# Binding the helical face of a Thermogemmatispora repeat protein

The surface covered by the binder lies mostly on the N-terminal helix of a tetratricopeptide repeat protein from Thermogemmatispora sp. It runs from a hydrophobic, isoleucine-rich stretch, past tyrosine side chains, to a polar rim, and glutamates line its edges.

The target sequence is: QIGIPQIICNILYEYGFVYLEQERFELAEKAFNEMLSFIPEGGQDLIALAQYGLARVAAAKGQLNQALSLARASAKVLELVGYRYAKEVRNWLRSICQD

The starting design, an 85-residue minibinder, is: PGFDFERFLAALEALADEAPSPAAKATIRRVQRRIREYADDHPELSPILDAYRKGERITASGVEALLPFLDFLKEEIIELLEEQQ

Binder helix 4 supplies most of the starting interface. Its I77, I78, L80 and L81 cover the patch formed by target I4, I7, I8 and F38, while its L67, L70, D71 and K74 surround target Y15. From helix 1, F8, A11 and L15 meet target I7, and from helix 3, Y52 hydrogen-bonds to target E14.

Each candidate is made from the best design so far, the incumbent, and compared with it. All structures and outcomes here are computed, so the effects are plausible predictions that no measurement has checked.

## The hydrophobic faces of helices 1 and 4

The first candidate combines F8G, A11T and L70I, and is predicted to destabilize the complex severely. In the incumbent, binder F8 rests against target I7 and I11, A11 against target I7, and L70 against target Y15. The candidate has no reliable bound arrangement, so its contacts are unknown. Glycine removes the aromatic ring, and all three new residues favor helices less than those they replace, so both packing and folding may suffer.

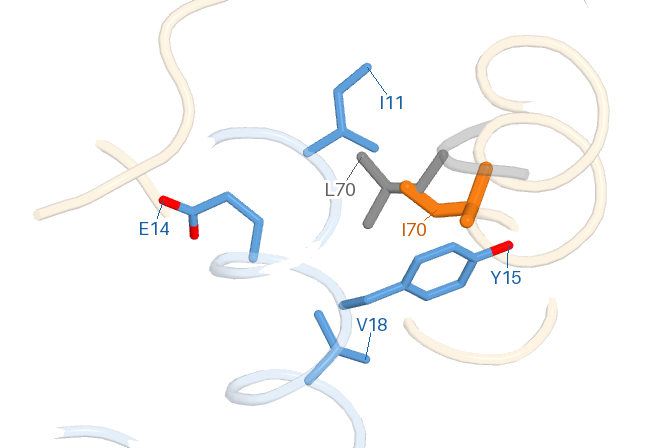
L70I laid onto the incumbent's pose near target I11, E14, Y15 and V18, with the old side chain gray, the new one orange and target residues blue. Dashes in these pictures mark polar contacts in a single prediction; the text counts only contacts that most of the models share.

Pairing L67F with L80I also brings a large predicted destabilization. Binder L67 sits among target Y15, V18 and Y19, and L80, farther down helix 4, meets target I4. The model cannot place the edited binder with confidence. A phenyl ring may be too bulky for the first site, though the change in branching at position 80 could also contribute.

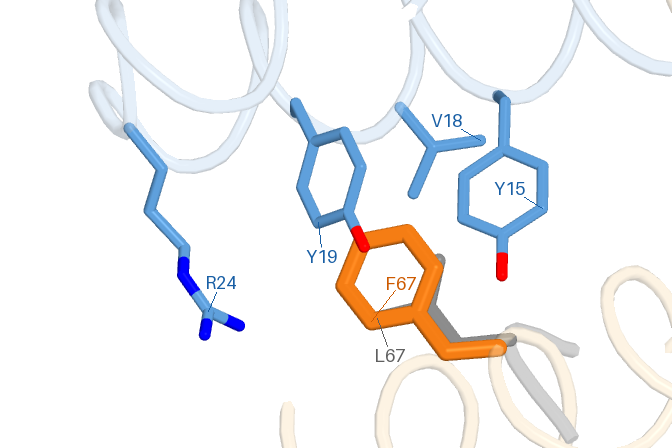
L67F with target Y15, V18, Y19 and R24.

Together, L66R, L70E and L81V are predicted to destabilize the complex greatly. Binder L66 only grazes target V18, but L70 lies against target Y15 and L81 spans target I4, P5, I8 and F38. No dependable pose emerges. Burying a carboxylate at position 70 is one plausible cost, and shortening the side chain at 81 is another.

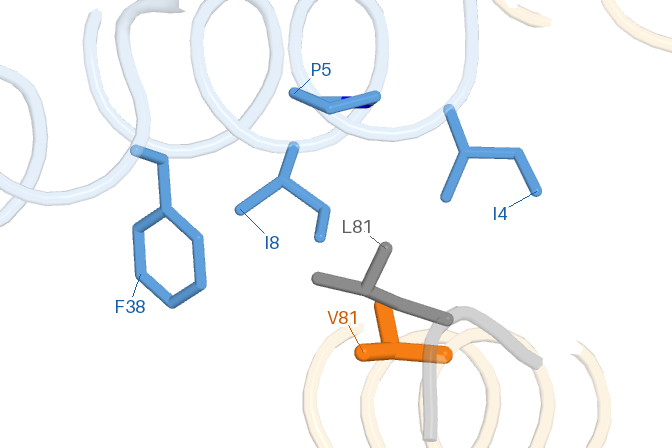
L81V laid onto the incumbent's pose beside target I4, P5, I8 and F38.

With R57L and I77E, the prediction is again a far less stable complex. Binder R57 is a loop residue that scarcely reaches target E21, whereas I77 lies on target I7 and I8. The new contacts cannot be assigned, but a glutamate facing these isoleucines would probably shed water without gaining a polar partner.

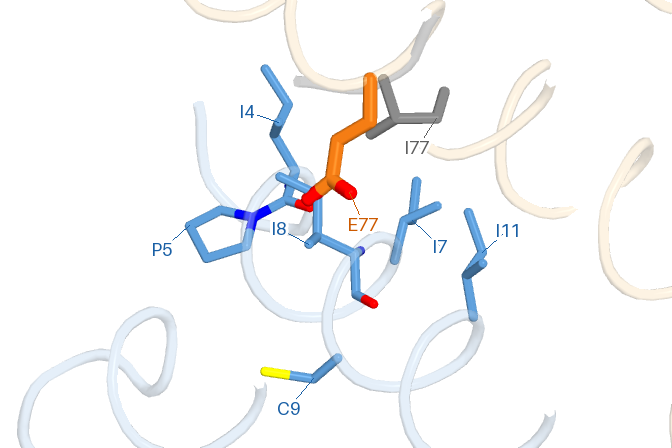
I77E laid onto the incumbent's pose near target I4, I7, I8 and I11.

The edits F3P and I77P are expected to destabilize the complex sharply. Binder F3, in the N-terminal loop, leans on target E14 and hydrogen-bonds to it through the backbone, while I77 covers target I7 and I8. Proline lacks an amide hydrogen and could disturb both the loop and helix 4, which may explain why this candidate has no well-defined placement.

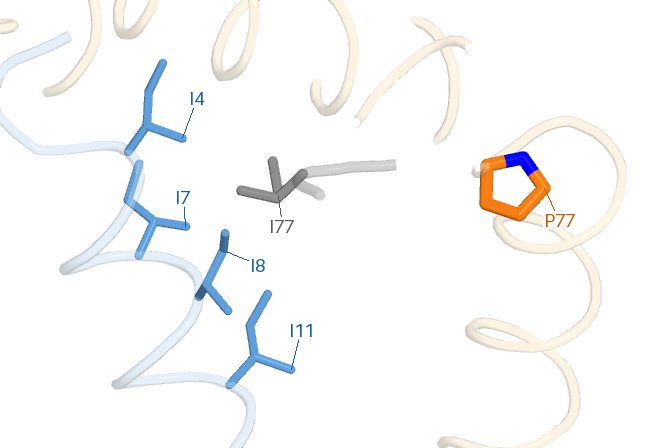
I77P laid onto the incumbent's pose among target I4, I7, I8 and I11.

## The binder's N-terminal edge

On its own, P1S leaves predicted stability essentially unchanged. Binder P1 packs against target Y85, whereas serine only brushes target E14 and E88. Elsewhere, binder E18 gains a hydrogen bond to target Q1. The proline contact appears dispensable, and the starting design remains the incumbent.

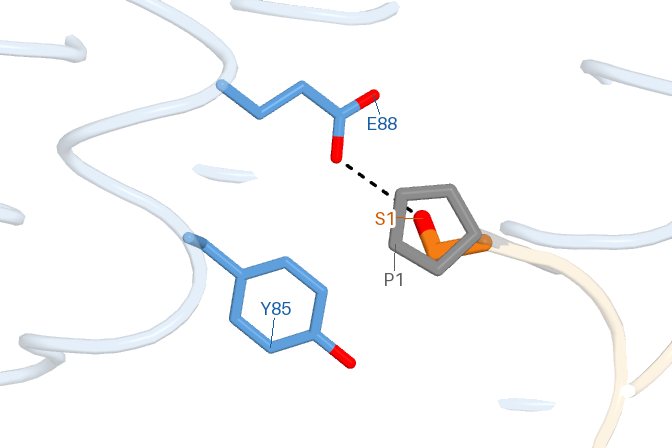
P1S with target Y85 and E88.

In helix 1, R7E and F8R are predicted to destabilize the complex. The first edit removes a positive charge near target R84, but the glutamate finds no lasting partner. The second exchanges packing against target I7 and I11 for contact with target N10. Losing that aromatic cover probably outweighs both the relieved repulsion and a new contact between binder P1 and target F17.

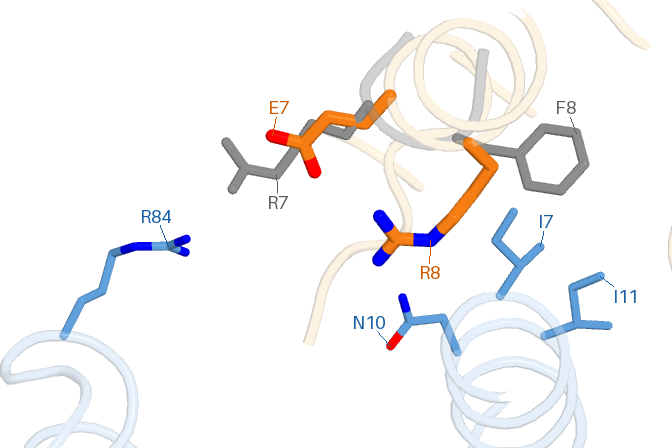
F8R and R7E with target I7, N10, I11 and R84.

## Along helix 4 and its neighbor

A candidate carrying A11Q, V63K and L81N is predicted to stabilize the complex and becomes the incumbent. Binder position 11 shifts its contact from target I7 to I2. Where V63 touched target Q22, lysine lies along target V18 and forms a salt bridge with target E21. Binder N81 retains target I4 and I8 but gives up P5 and F38. Binder E18 and E64 also gain hydrogen bonds to target Q1 and Q22, respectively. The new charge pair is an attractive explanation, although no edit is tested alone.

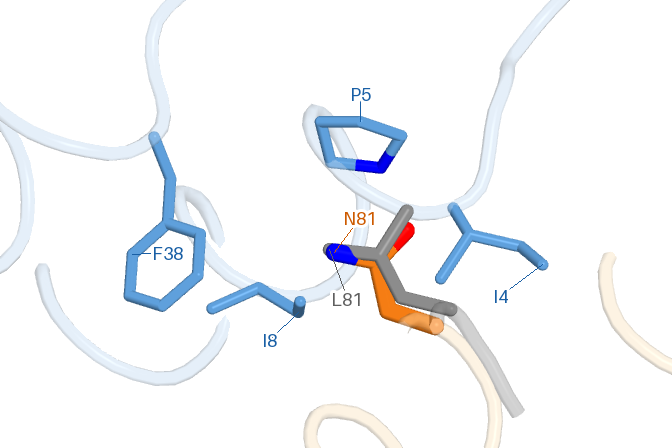
L81N with target I4, P5, I8 and F38.

Adding K63H and L67Q is predicted to destabilize this complex. Histidine replaces the salt bridge to target E21 with a hydrogen bond. Glutamine hydrogen-bonds to target Y19, Q22 and R24 but loses the leucine's contact with target Y15, and binder E64 lets go of target Q22. The added polar bonds seem a poor exchange for a charge pair and nonpolar packing.

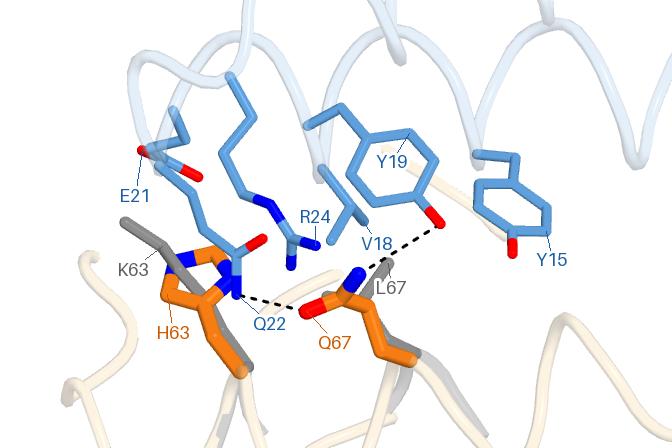
L67Q and K63H with target Y15, V18, Y19, E21, Q22 and R24.

The single edit D71R stabilizes the complex in the prediction and is carried forward. Aspartate and arginine both pack against target Y15 and hydrogen-bond to it, and binder E18 loses its bond to target Q1, so the contacts do not explain the gain. A positive charge may simply suit a neighborhood that includes target E34.

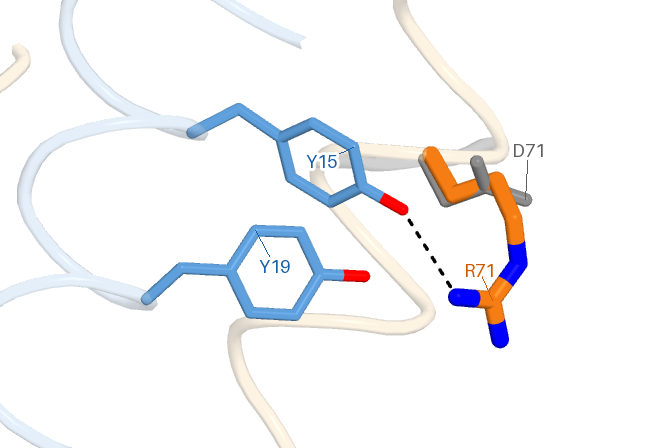
D71R with target Y15 and Y19.

Combining E64D with L73E is predicted to destabilize the complex heavily. In this incumbent, binder E64 has no persistent partner and L73 only skims target I11. The candidate's placement is too uncertain to interpret. A charge at position 73 may be poorly tolerated beside the hydrophobic stretch, or may upset the binder's own packing.

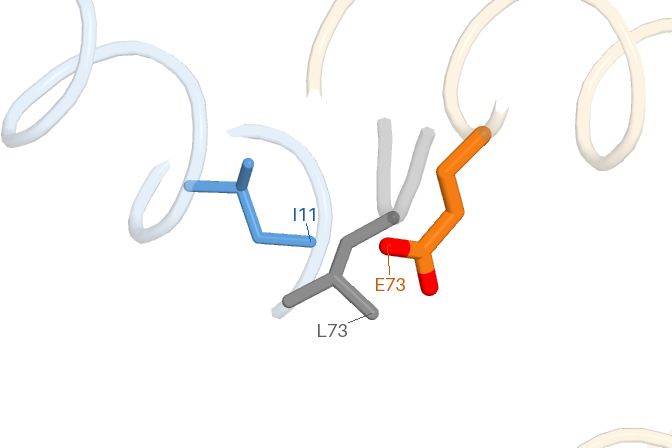
L73E laid onto the incumbent's pose beside target I11.

The pair L15I and K74A is predicted to stabilize the complex, and both edits enter the incumbent. In helix 1, I15 keeps the contact with target I4 and drops that with target Q1. In helix 4, A74 still touches target L12 but cannot form the lysine's salt bridge to target E34. Binder R71 takes over that bridge, while binder E64 pairs with target R24 and F3 reaches target I11, which binder I77 leaves. Removing the lysine may free the glutamate for arginine, though the two edits' contributions cannot be separated.

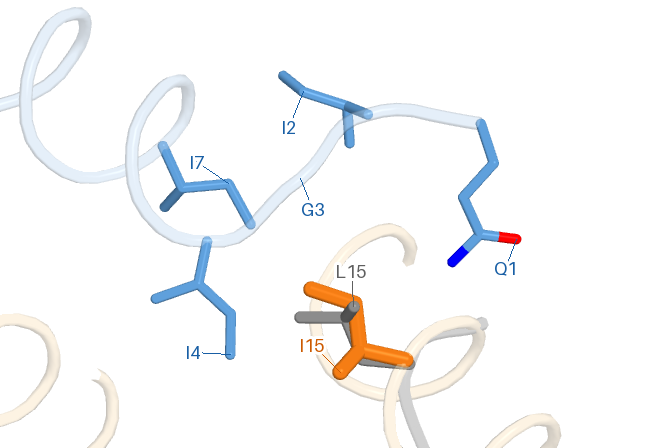
L15I with target Q1, I2, G3, I4 and I7.

## The polar rim and the flanking loops

Introducing K63E and N81V produces a large predicted destabilization. Binder K63 touches target V18 in this incumbent, without a steady salt bridge. Glutamate keeps that contact but puts a negative charge near target E21, while V81 retains target I4 and loses I8. The bridge from binder E64 to target R24 and the contact from A74 to target L12 also disappear. Repulsion at the rim is a likely contributor, evidently not offset by new contacts with target I7 and Y15.

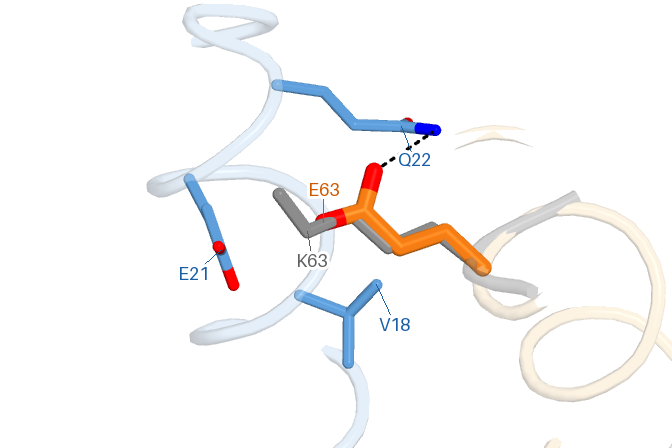
K63E with target V18, E21 and Q22.

The loop edit G2S is predicted to be roughly neutral and is not retained. Glycine hardly meets target E14, whereas serine makes a backbone hydrogen bond to it. Binder P1 gains contact with target Y13 as F3 loses target I11, so the changes may cancel.

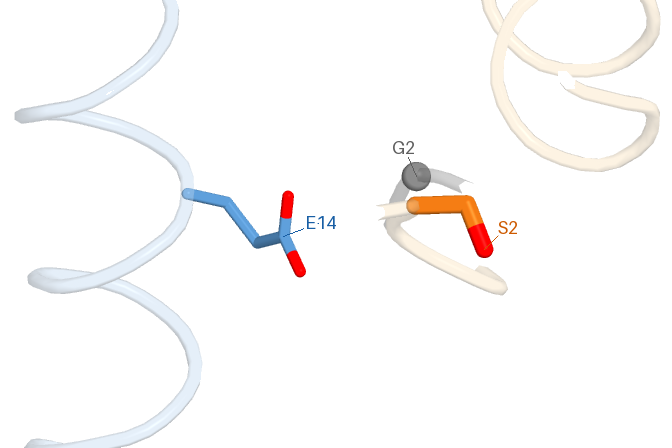
G2S with target E14.

With I15H, the modelled complex is about as stable as before, and the incumbent stands. Histidine preserves the contact with target I4, adds packing against target Q1 and G3, and hydrogen-bonds to Q1 and the backbone of target I2. Such bonds at an exposed chain end may be worth little more than the bonds to water they replace.

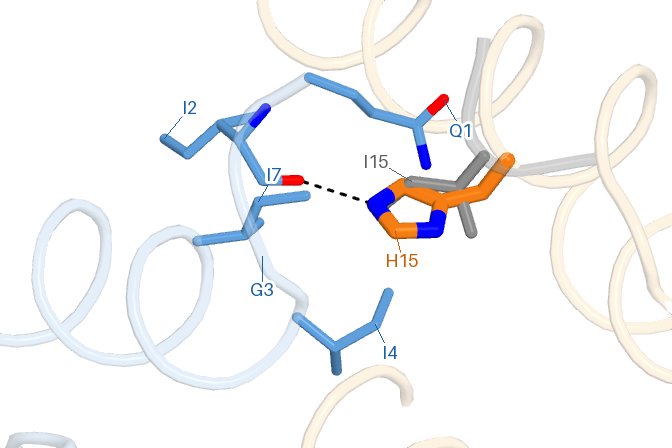
I15H with target Q1, I2, G3, I4 and I7.

The combination of P1S, E18A and R71E is predicted to destabilize the complex. Binder positions 1 and 18 make only glancing contacts before and after. Binder E71 still lies against target Y15 but cannot pair with target E34, and the bridge from binder E64 to target R24 is lost along with some helix 4 packing. Since P1S was neutral earlier and D71R favorable, the charge reversal is the likeliest cause.

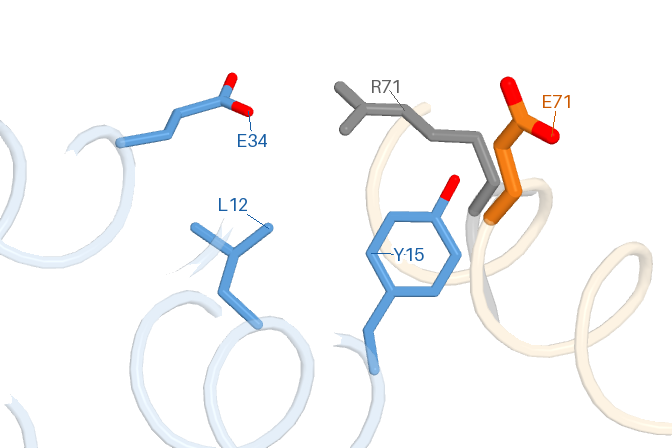
R71E with target L12, Y15 and E34.

When K63E is joined by L66K, the complex is predicted to be strongly destabilized. Unlike the leucine, binder K66 packs properly against target V18 and forms a salt bridge with target E21. However, E63 leaves target V18 and sits near that same glutamate. Binder E64 loses its bonds to target Q22 and R24, and R71 its bridge to target E34. A nearby lysine apparently cannot make up for these changes.

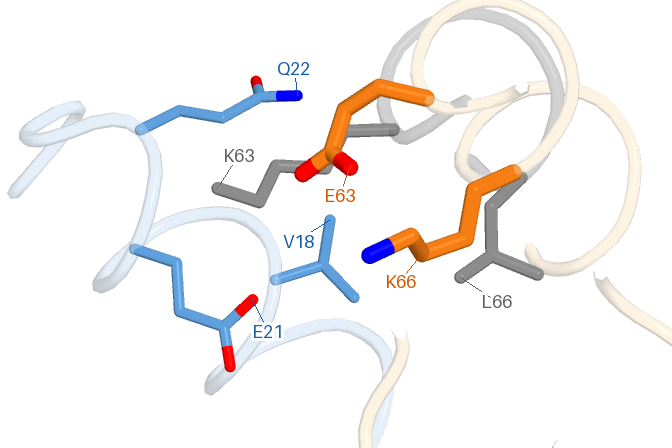
K63E and L66K with target V18, E21 and Q22.

For G2V, the prediction is no appreciable change in stability, so glycine stays. Like serine, valine turns a marginal contact with target E14 into a backbone hydrogen bond while binder F3 loses target I11. Side-chain identity seems to matter little here.

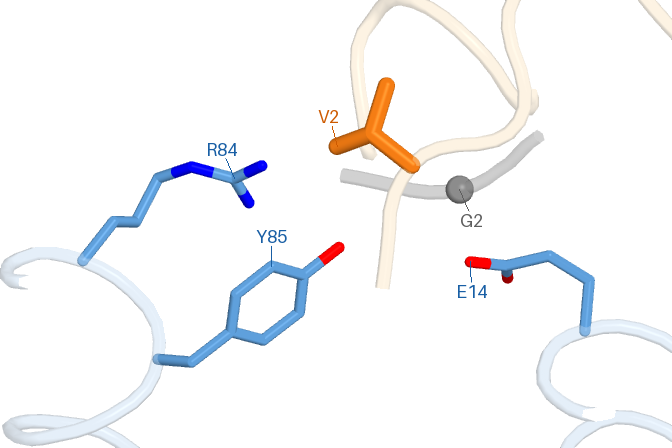
G2V with target E14, R84 and Y85.

## The interface as a whole

The best design carries A11Q, L15I, V63K, D71R, K74A and L81N, and is predicted to form a far more stable complex than the starting design.

Its sequence is: PGFDFERFLAQLEAIADEAPSPAAKATIRRVQRRIREYADDHPELSPILDAYRKGERITASGKEALLPFLRFLAEEIIELNEEQQ

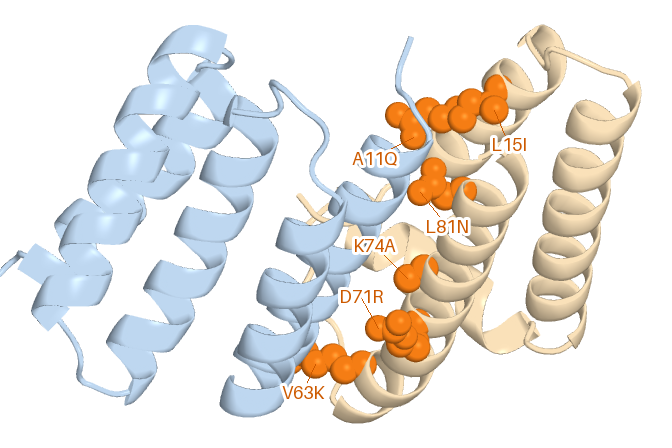
The whole final complex, with the target pale blue, the binder pale orange and side chains that differ from the start as orange spheres.

The predictions favor a continuous hydrophobic face on the binder. This places F8 over target I7 and I11, L67 and L70 around target Y15, L73 beside target I11, and I77, I78 and L80 across target I4, I7, I8 and F38. Binder Y52 keeps its hydrogen bond to target E14, although its importance is untested.

Around that face, the predictions favor complementary charges: lysine at binder position 63 near target E21, glutamate at 64 near target R24, and arginine at 71 near target E34. Binder Q11, I15, A74 and N81 are compatible with this arrangement, but each arrives alongside other edits. Extra hydrogen bonds from binder positions 2 and 15 bring no predicted gain.

The warnings come from combined edits and are less certain for any single position. They argue against acidic residues at binder positions 63 and 71, charges at 8, 70, 73 and 77, an aromatic or polar replacement for L67, and glycine or proline within the contacting helices.